# Mutating a minibinder against 14 kDa phosphohistidine phosphatase

Our target was the metazoan 14 kDa phosphohistidine phosphatase.

Target sequence: MAAAEGLSRIPDVDIDPDGVFKYVLIRVRPAEGAGPGKDIVRGYSWAEYHADIYDKIAAEIEKQGYNCECLGGGRISHKSKEKKIHVYGYSVGFGRAKHSVSTEKLKSSYPDYKVTWADEGY

Starting binder: PSEAEKKRLKRLKQYKIILNKTKQLLKEIQDAHKNGTATMKVLLSDLDIILEIAEILKVPVIIEEDKVTAKLLIAFLKILKVIAEEKIAATEAQ

The predicted pose of the binder on its target:
């Protein structure tokens, strides 16, 4: 119950304000009990590998009573002055995230942005 | 282990993952080319993977999407394979 109620305190999206950087899509579920999980987007330019993001974020979230699973990764181009976000690419270690899922999360967090994605157009 | 040694082991692990993926992708594209199934959709999806491999290996890449062919991607993957092998060997020697 407390862990399930605590999901709302975990931001759906946390990404760097500008640049092109790696991102991962993470499924977060309560470690105990029957509660719905959610998927979250995390992207940072400090990461050399997708695993750097996942390992750090999963460790932090798991300390709060959750289980994490990496659903894949890619890259985000964030142009805050133009209010544009583009989601694309691939993680060699985790595979390609469903960028459409990541995009819906980003649209909710940046409602005045043009958010686009690519991978399945071809 | 020291922080430097942790970084070296992580890098070595990533290079080995990269080499395996490079070999897998090379085989898949060669087979698709031989069988006539290397469509533009397949090649552009593969390009995304190749660009991520190149970025990890620190190989600069300029490939325009309208210039993509199976032969171009095969040639580039052969280069990336050699570079990955060299980086693994150098990292193991450290």
């Amino acid at each position: 119950m407390a862990a399930a109620e605590g999901l709302s305190r975990i931001p759906d999206v946390d990404i760097d304000p500008d640049g092109v950087f790696k991102y991962v899509l993470i499924r977060v579920r309560p470690a105990e009990g029957a509660g719905p999980g959610k998927d979250i987007v995390r992207g940072y330019s400090w990461a050399e590998y997708h695993a750097d993001i996942y390992d750090k974020i999963a460790a932090e979230i798991e300390k709060q009573g959750y289980n994490c699973e990496c659903l894949g990764g890619g890259r985000i181009s964030h142009k805050s002055k133009e209010k544009k976000i583009h989601v694309y690419g691939y993680s060699v270690g985790f595979g390609r995230a469903k960028h459409s899922v990541s995009t819906e999360k980003l649209k909710s967090s940046y409602p005045d942005y043009k958010v686009t994605w690519a991978d399945e157009g071809y | 282990p020291s922080e430097a040694e942790k970084k070296r082991l992580k890098r070595l692990k990533q290079y080995k993952i990269i080499l395996n993926k490079t070999k897998q992708l090379l085989k898949e594209i060669q087979d698709a080319h031989k069988n006539g199934t290397a469509t533009m959709k397949v090649l552009l999806s593969d390009l995304d993977i190749i660009l991520e491999i190149a970025e990890i290996l620190k190989v600069p890449v300029i490939i325009e999407e309208d210039k993509v062919t199976a032969k171009l991607l095969i040639a580039f993957l052969k280069i990336l394979k050699v570079i990955a092998e060299e980086k693994i060997a150098a990292t193991e020697a450290q």

Every structure and binding outcome here was computed, with no laboratory measurement of affinity behind it.

## Trial 1: K41G

We begin in the binder's second helix, where K41G left predicted affinity about the same. Lys41 had only grazed the target's Glu120, and glycine did likewise, so there was apparently little to lose. The starting design remained our reference, the best design so far.

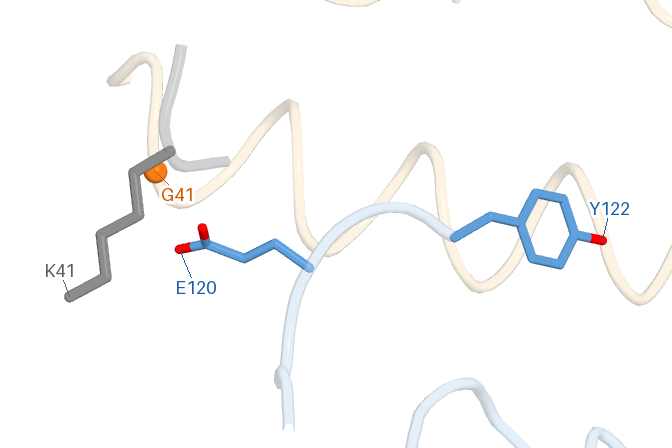
K41G beside target Glu120 and Tyr122, with the old side chain in gray, the new one in orange and target residues in blue. These views use one predicted model apiece and draw its polar contacts as dashes; some don't hold up in repeat predictions, and the text doesn't count them.

## Trial 2: L44Y

One turn along, L44Y also made no real difference to predicted affinity. Leu44 had no stable partner, whereas Tyr44 formed a hydrogen bond with target Gly121. Notice that this bond joined two backbones and made no use of the ring.

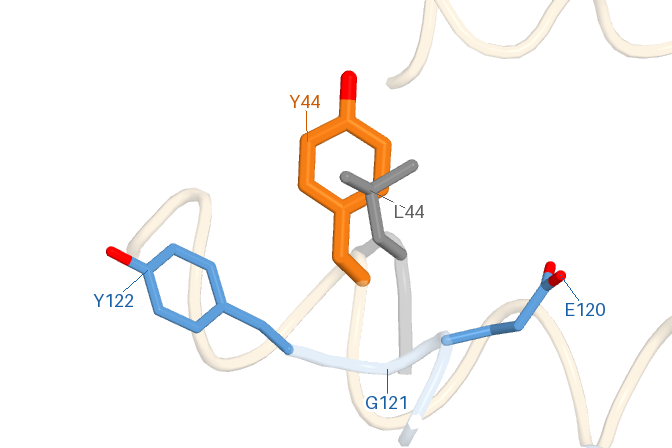
L44Y with target Glu120, Gly121 and Tyr122.

## Trial 3: I18N

With I18N, in the first helix, predicted affinity was far lower. Ile18 had rested against target Val92, and the mutant could not be placed reliably on the target. Asparagine's polar amide may be a poor neighbor for valine, although we had no new contacts to check that against.

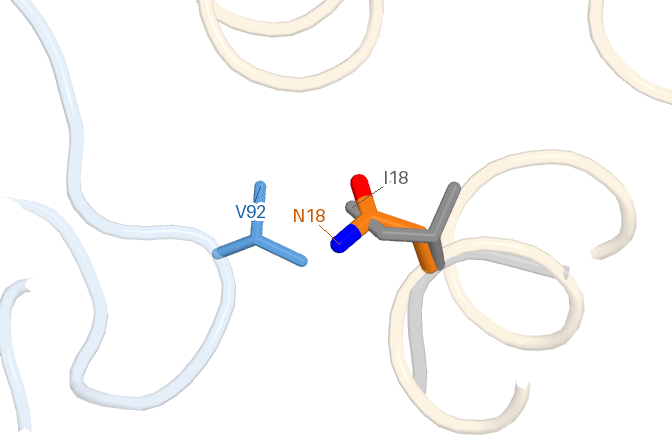
I18N laid onto the reference's pose, beside target Val92.

## Trial 4: K41R

Back in the second helix, predicted affinity held steady with K41R. Arginine kept the positive charge and settled against target Glu120, which lysine had only brushed. The closer contact brought no evident benefit.

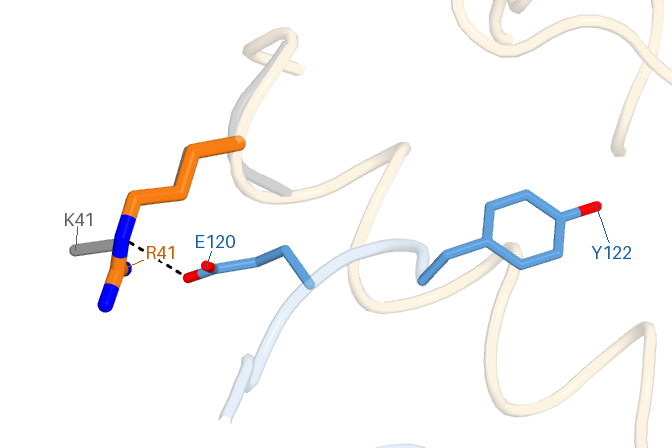
K41R near target Glu120 and Tyr122.

## Trial 5: I53L

The mutation I53L, later in that helix, lowered predicted affinity. Ile53 had scarcely reached target Val92, while leucine packed against it. Elsewhere, binder Asp48 gained contact with target Gly89, and binder Glu55 lost its packing against target Arg75. That loss also occurred in neutral trials, so the contacts did not explain the decline.

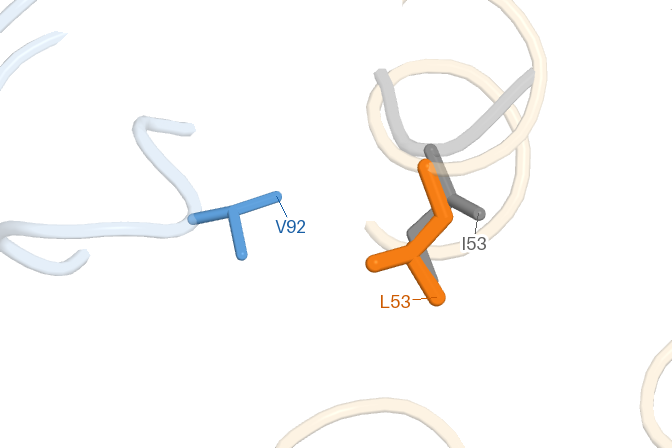
I53L next to target Val92.

## Trial 6: K10L

Predicted affinity was far lower after K10L in the first helix. Lys10 had done two jobs, lying against target Tyr49 and forming a salt bridge with target Asp52. The leucine variant yielded no trustworthy bound structure. Leucine can pack but cannot pair with an acid, which suggests that lysine's charge and reach mattered.

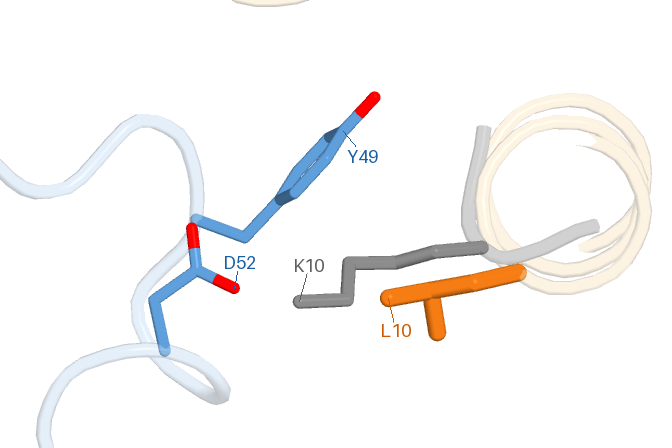
K10L with target Tyr49 and Asp52.

## Trial 7: D48L

In the middle of the second helix, D48L gave much the same predicted affinity. The binder traded Asp48's salt bridge with target Arg96 for leucine packing against target Gly89 and Gly121. Binder Lys58 gained a salt bridge with target Glu48, while binder Glu52 and Glu55 lost some packing. These shifts may have canceled out.

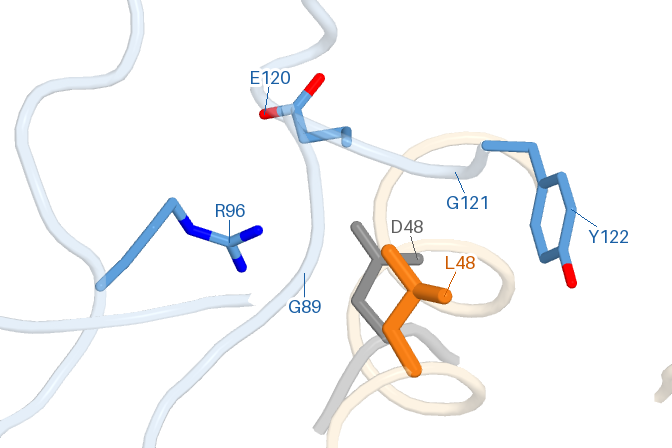
D48L among target Gly89, Arg96, Glu120, Gly121 and Tyr122.

## Trial 8: D48V

At the same position, D48V gave higher predicted affinity. The bridge to target Arg96 went again, and valine nestled against target Gly89, Glu120 and Gly121. Binder Glu65 also gained a hydrogen bond to the backbone of target Tyr122.

Why valine and not leucine? Both removed the charge, so valine's compact shape probably suited the backbone exposed at these glycines. D48V was carried into the new reference.

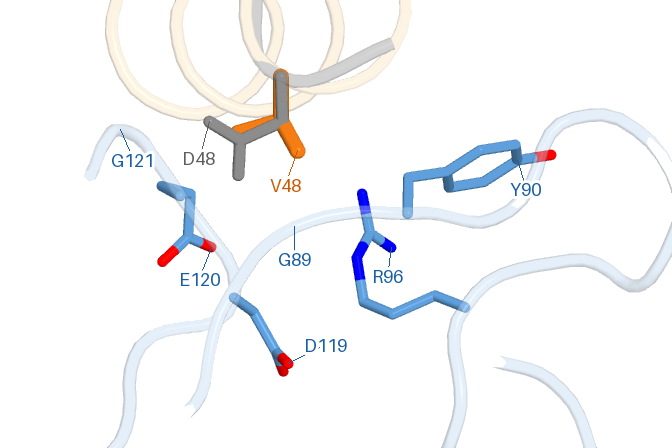
D48V among target Gly89, Tyr90, Arg96, Asp119, Glu120 and Gly121.

## Trial 9: L44H

On that background, L44H left predicted affinity level. Leu44 by then lay against target Glu120, and histidine only skimmed that residue and Gly121. Binder Glu65 lost its new hydrogen bond too, suggesting that neither interaction carried much weight.

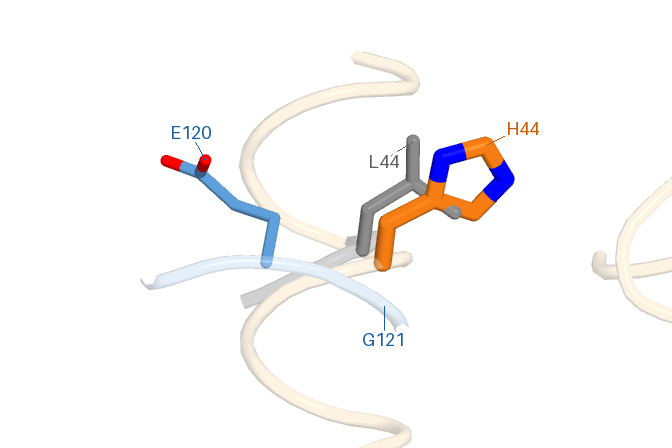
L44H beside target Glu120 and Gly121.

## Trial 10: K7F

Early in the first helix, K7F had no appreciable effect on predicted affinity. Neither lysine nor phenylalanine made a lasting contact with the target, which probably explains why such different chemistry was tolerated.

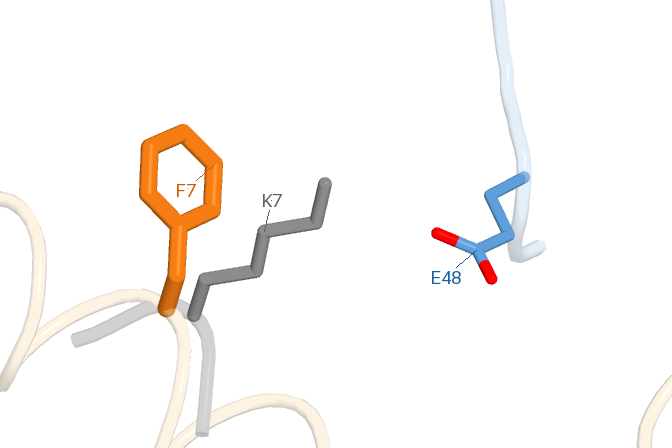
K7F with target Glu48.

## Trial 11: L47R

Next came L47R in the second helix, and predicted affinity was higher. Leu47 had no consistent partner, while arginine lightly touched target Glu120 and Tyr122. Binder Glu52 gained a hydrogen bond to target Tyr122 and binder Ile56 packed against target Val92, although binder Val48 and Glu65 each lost a contact.

A positive charge may suit the target's acidic tail, or the benefit may have come through those neighbors. L47R joined D48V in the reference.

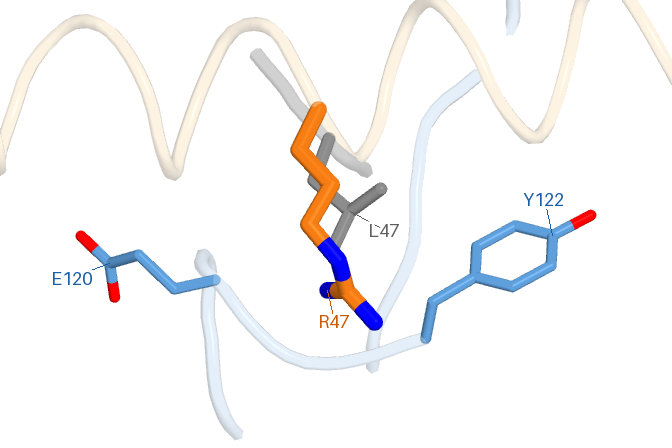
L47R near target Glu120 and Tyr122.

## Trial 12: I18T

Returning to the first helix, we saw higher predicted affinity with I18T. Threonine made only glancing contact with target Val92, where isoleucine had packed. Binder Glu52 shifted to lie against target Tyr90 and Tyr122, giving up its salt bridge to target Lys22, its packing with Val92 and its hydrogen bond to Tyr122.

Those contacts offered no clear explanation. Unlike asparagine, threonine keeps isoleucine's beta branch and a methyl group, so a smaller branched residue may have let the interface settle. I18T entered the reference as well.

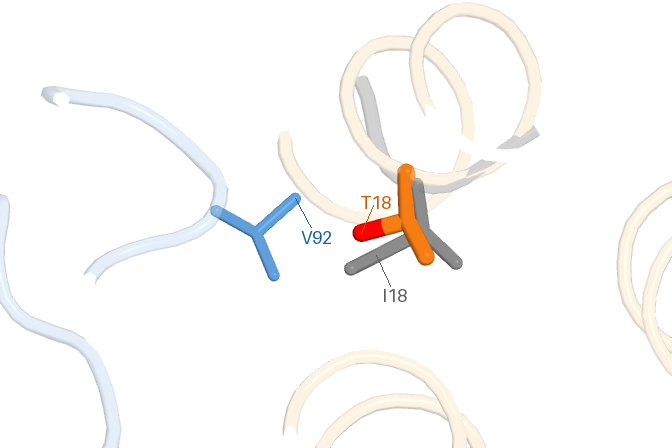
I18T next to target Val92.

## Trial 13: I56T

Near the end of the second helix, I56T left predicted affinity essentially unchanged. Ile56 had leaned on target Val92, and threonine leaned on target Tyr49 instead. Binder Glu52 regained contact with Val92, perhaps compensating.

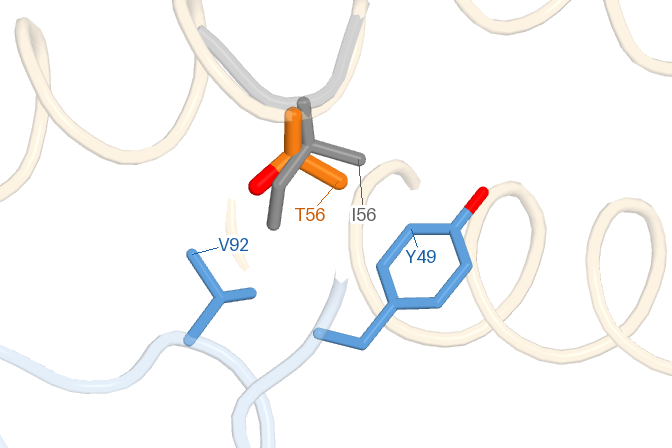
I56T with target Tyr49 and Val92.

## Trial 14: L51S

Predicted affinity stayed about even with L51S, also in the second helix. Leucine's packing against target Tyr122 gave way to a serine hydrogen bond with the same residue. Tyrosine can accommodate both nonpolar and polar partners, and here the exchange seemed a fair one.

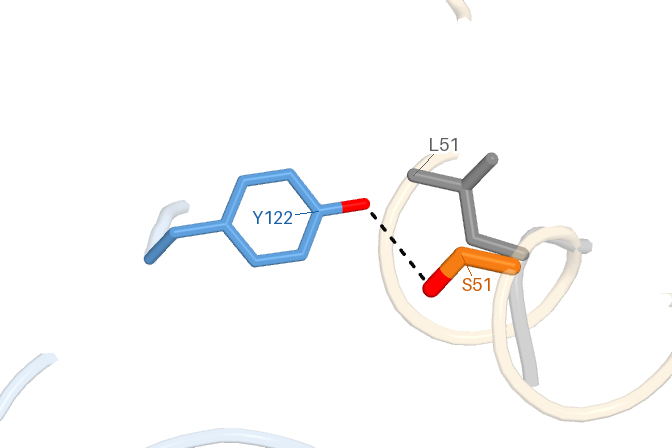
L51S beside target Tyr122.

## Trial 15: I56E

Another mutation at position 56, I56E, gave lower predicted affinity. Yet glutamate kept isoleucine's contact with target Val92 and added both packing against target Tyr49 and a salt bridge to target Lys22. Since polar threonine was tolerated, the cost may have come from partly burying a charge near the binder's own Glu52 and Glu55.

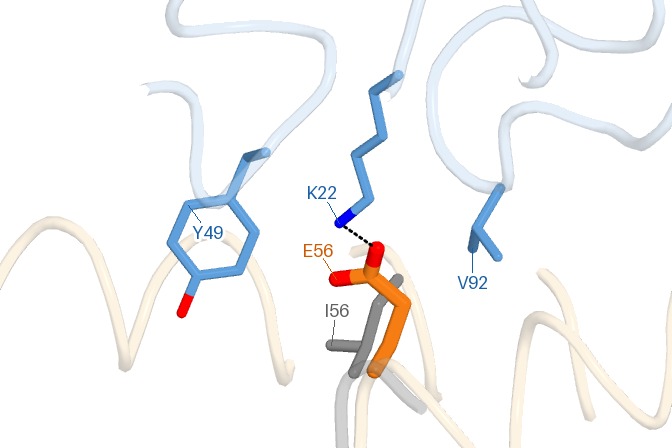
I56E among target Lys22, Tyr49 and Val92.

## Trial 16: E65K

In a binder loop, E65K produced no meaningful change in predicted affinity. Glutamate and lysine alike only brushed target Glu120 and Gly121, probably too loosely for the charge reversal to matter.

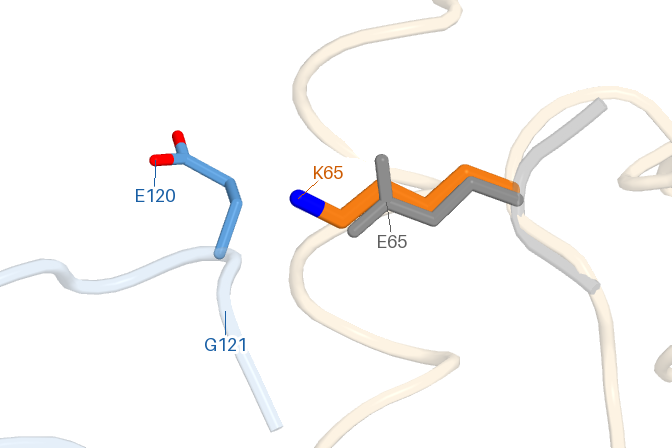
E65K near target Glu120 and Gly121.

## What this target wants from a binder

The best design came from trial 12 and combined D48V, L47R and I18T. Its predicted affinity was far higher than the starting binder's, and its interface was modeled with confidence.

Final binder: PSEAEKKRLKRLKQYKITLNKTKQLLKEIQDAHKNGTATMKVLLSDRVIILEIAEILKVPVIIEEDKVTAKLLIAFLKILKVIAEEKIAATEAQ

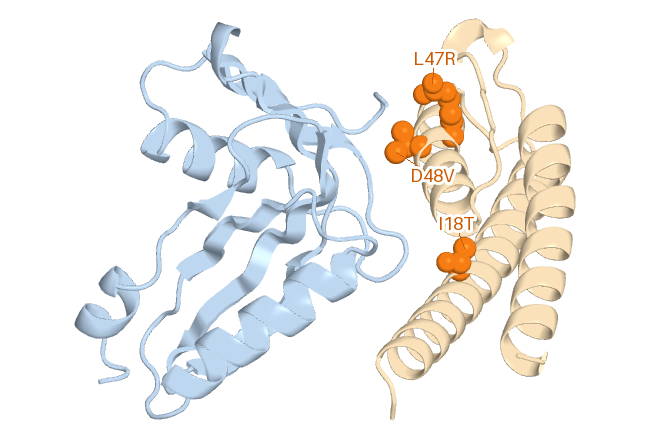
The whole final complex, with the target in pale blue, the binder in pale orange and side chains that differ from the start as orange spheres.

So what did the predictions favor? On the binder's first helix, they favored Lys10, long and positive, against target Tyr49 and Asp52, and a small, branched threonine at position 18. Binder Gln14 also met target Tyr49, and binder Lys21 met target Tyr90 and Val92, though neither was tested.

On the second helix, they favored compact, nonpolar Val48 against target Gly89 and Glu120, positive Arg47 near the target's tail, and an uncharged residue at position 56. Binder Glu52 and Glu55 paired with target Arg75, and Glu55 also with target Lys22. Binder Ser45 hydrogen-bonded to target Arg96, Ile49 covered target Tyr90, and the loop's Lys58 paired with target Glu48. These last five binder residues were never mutated, so their roles rested on the modeled structure alone.

Binder positions 7, 41, 44, 51 and 65 tolerated what was tried. The predictions argued against leucine at 10 or 53, asparagine at 18 and glutamate at 56, even where the mutation added contacts.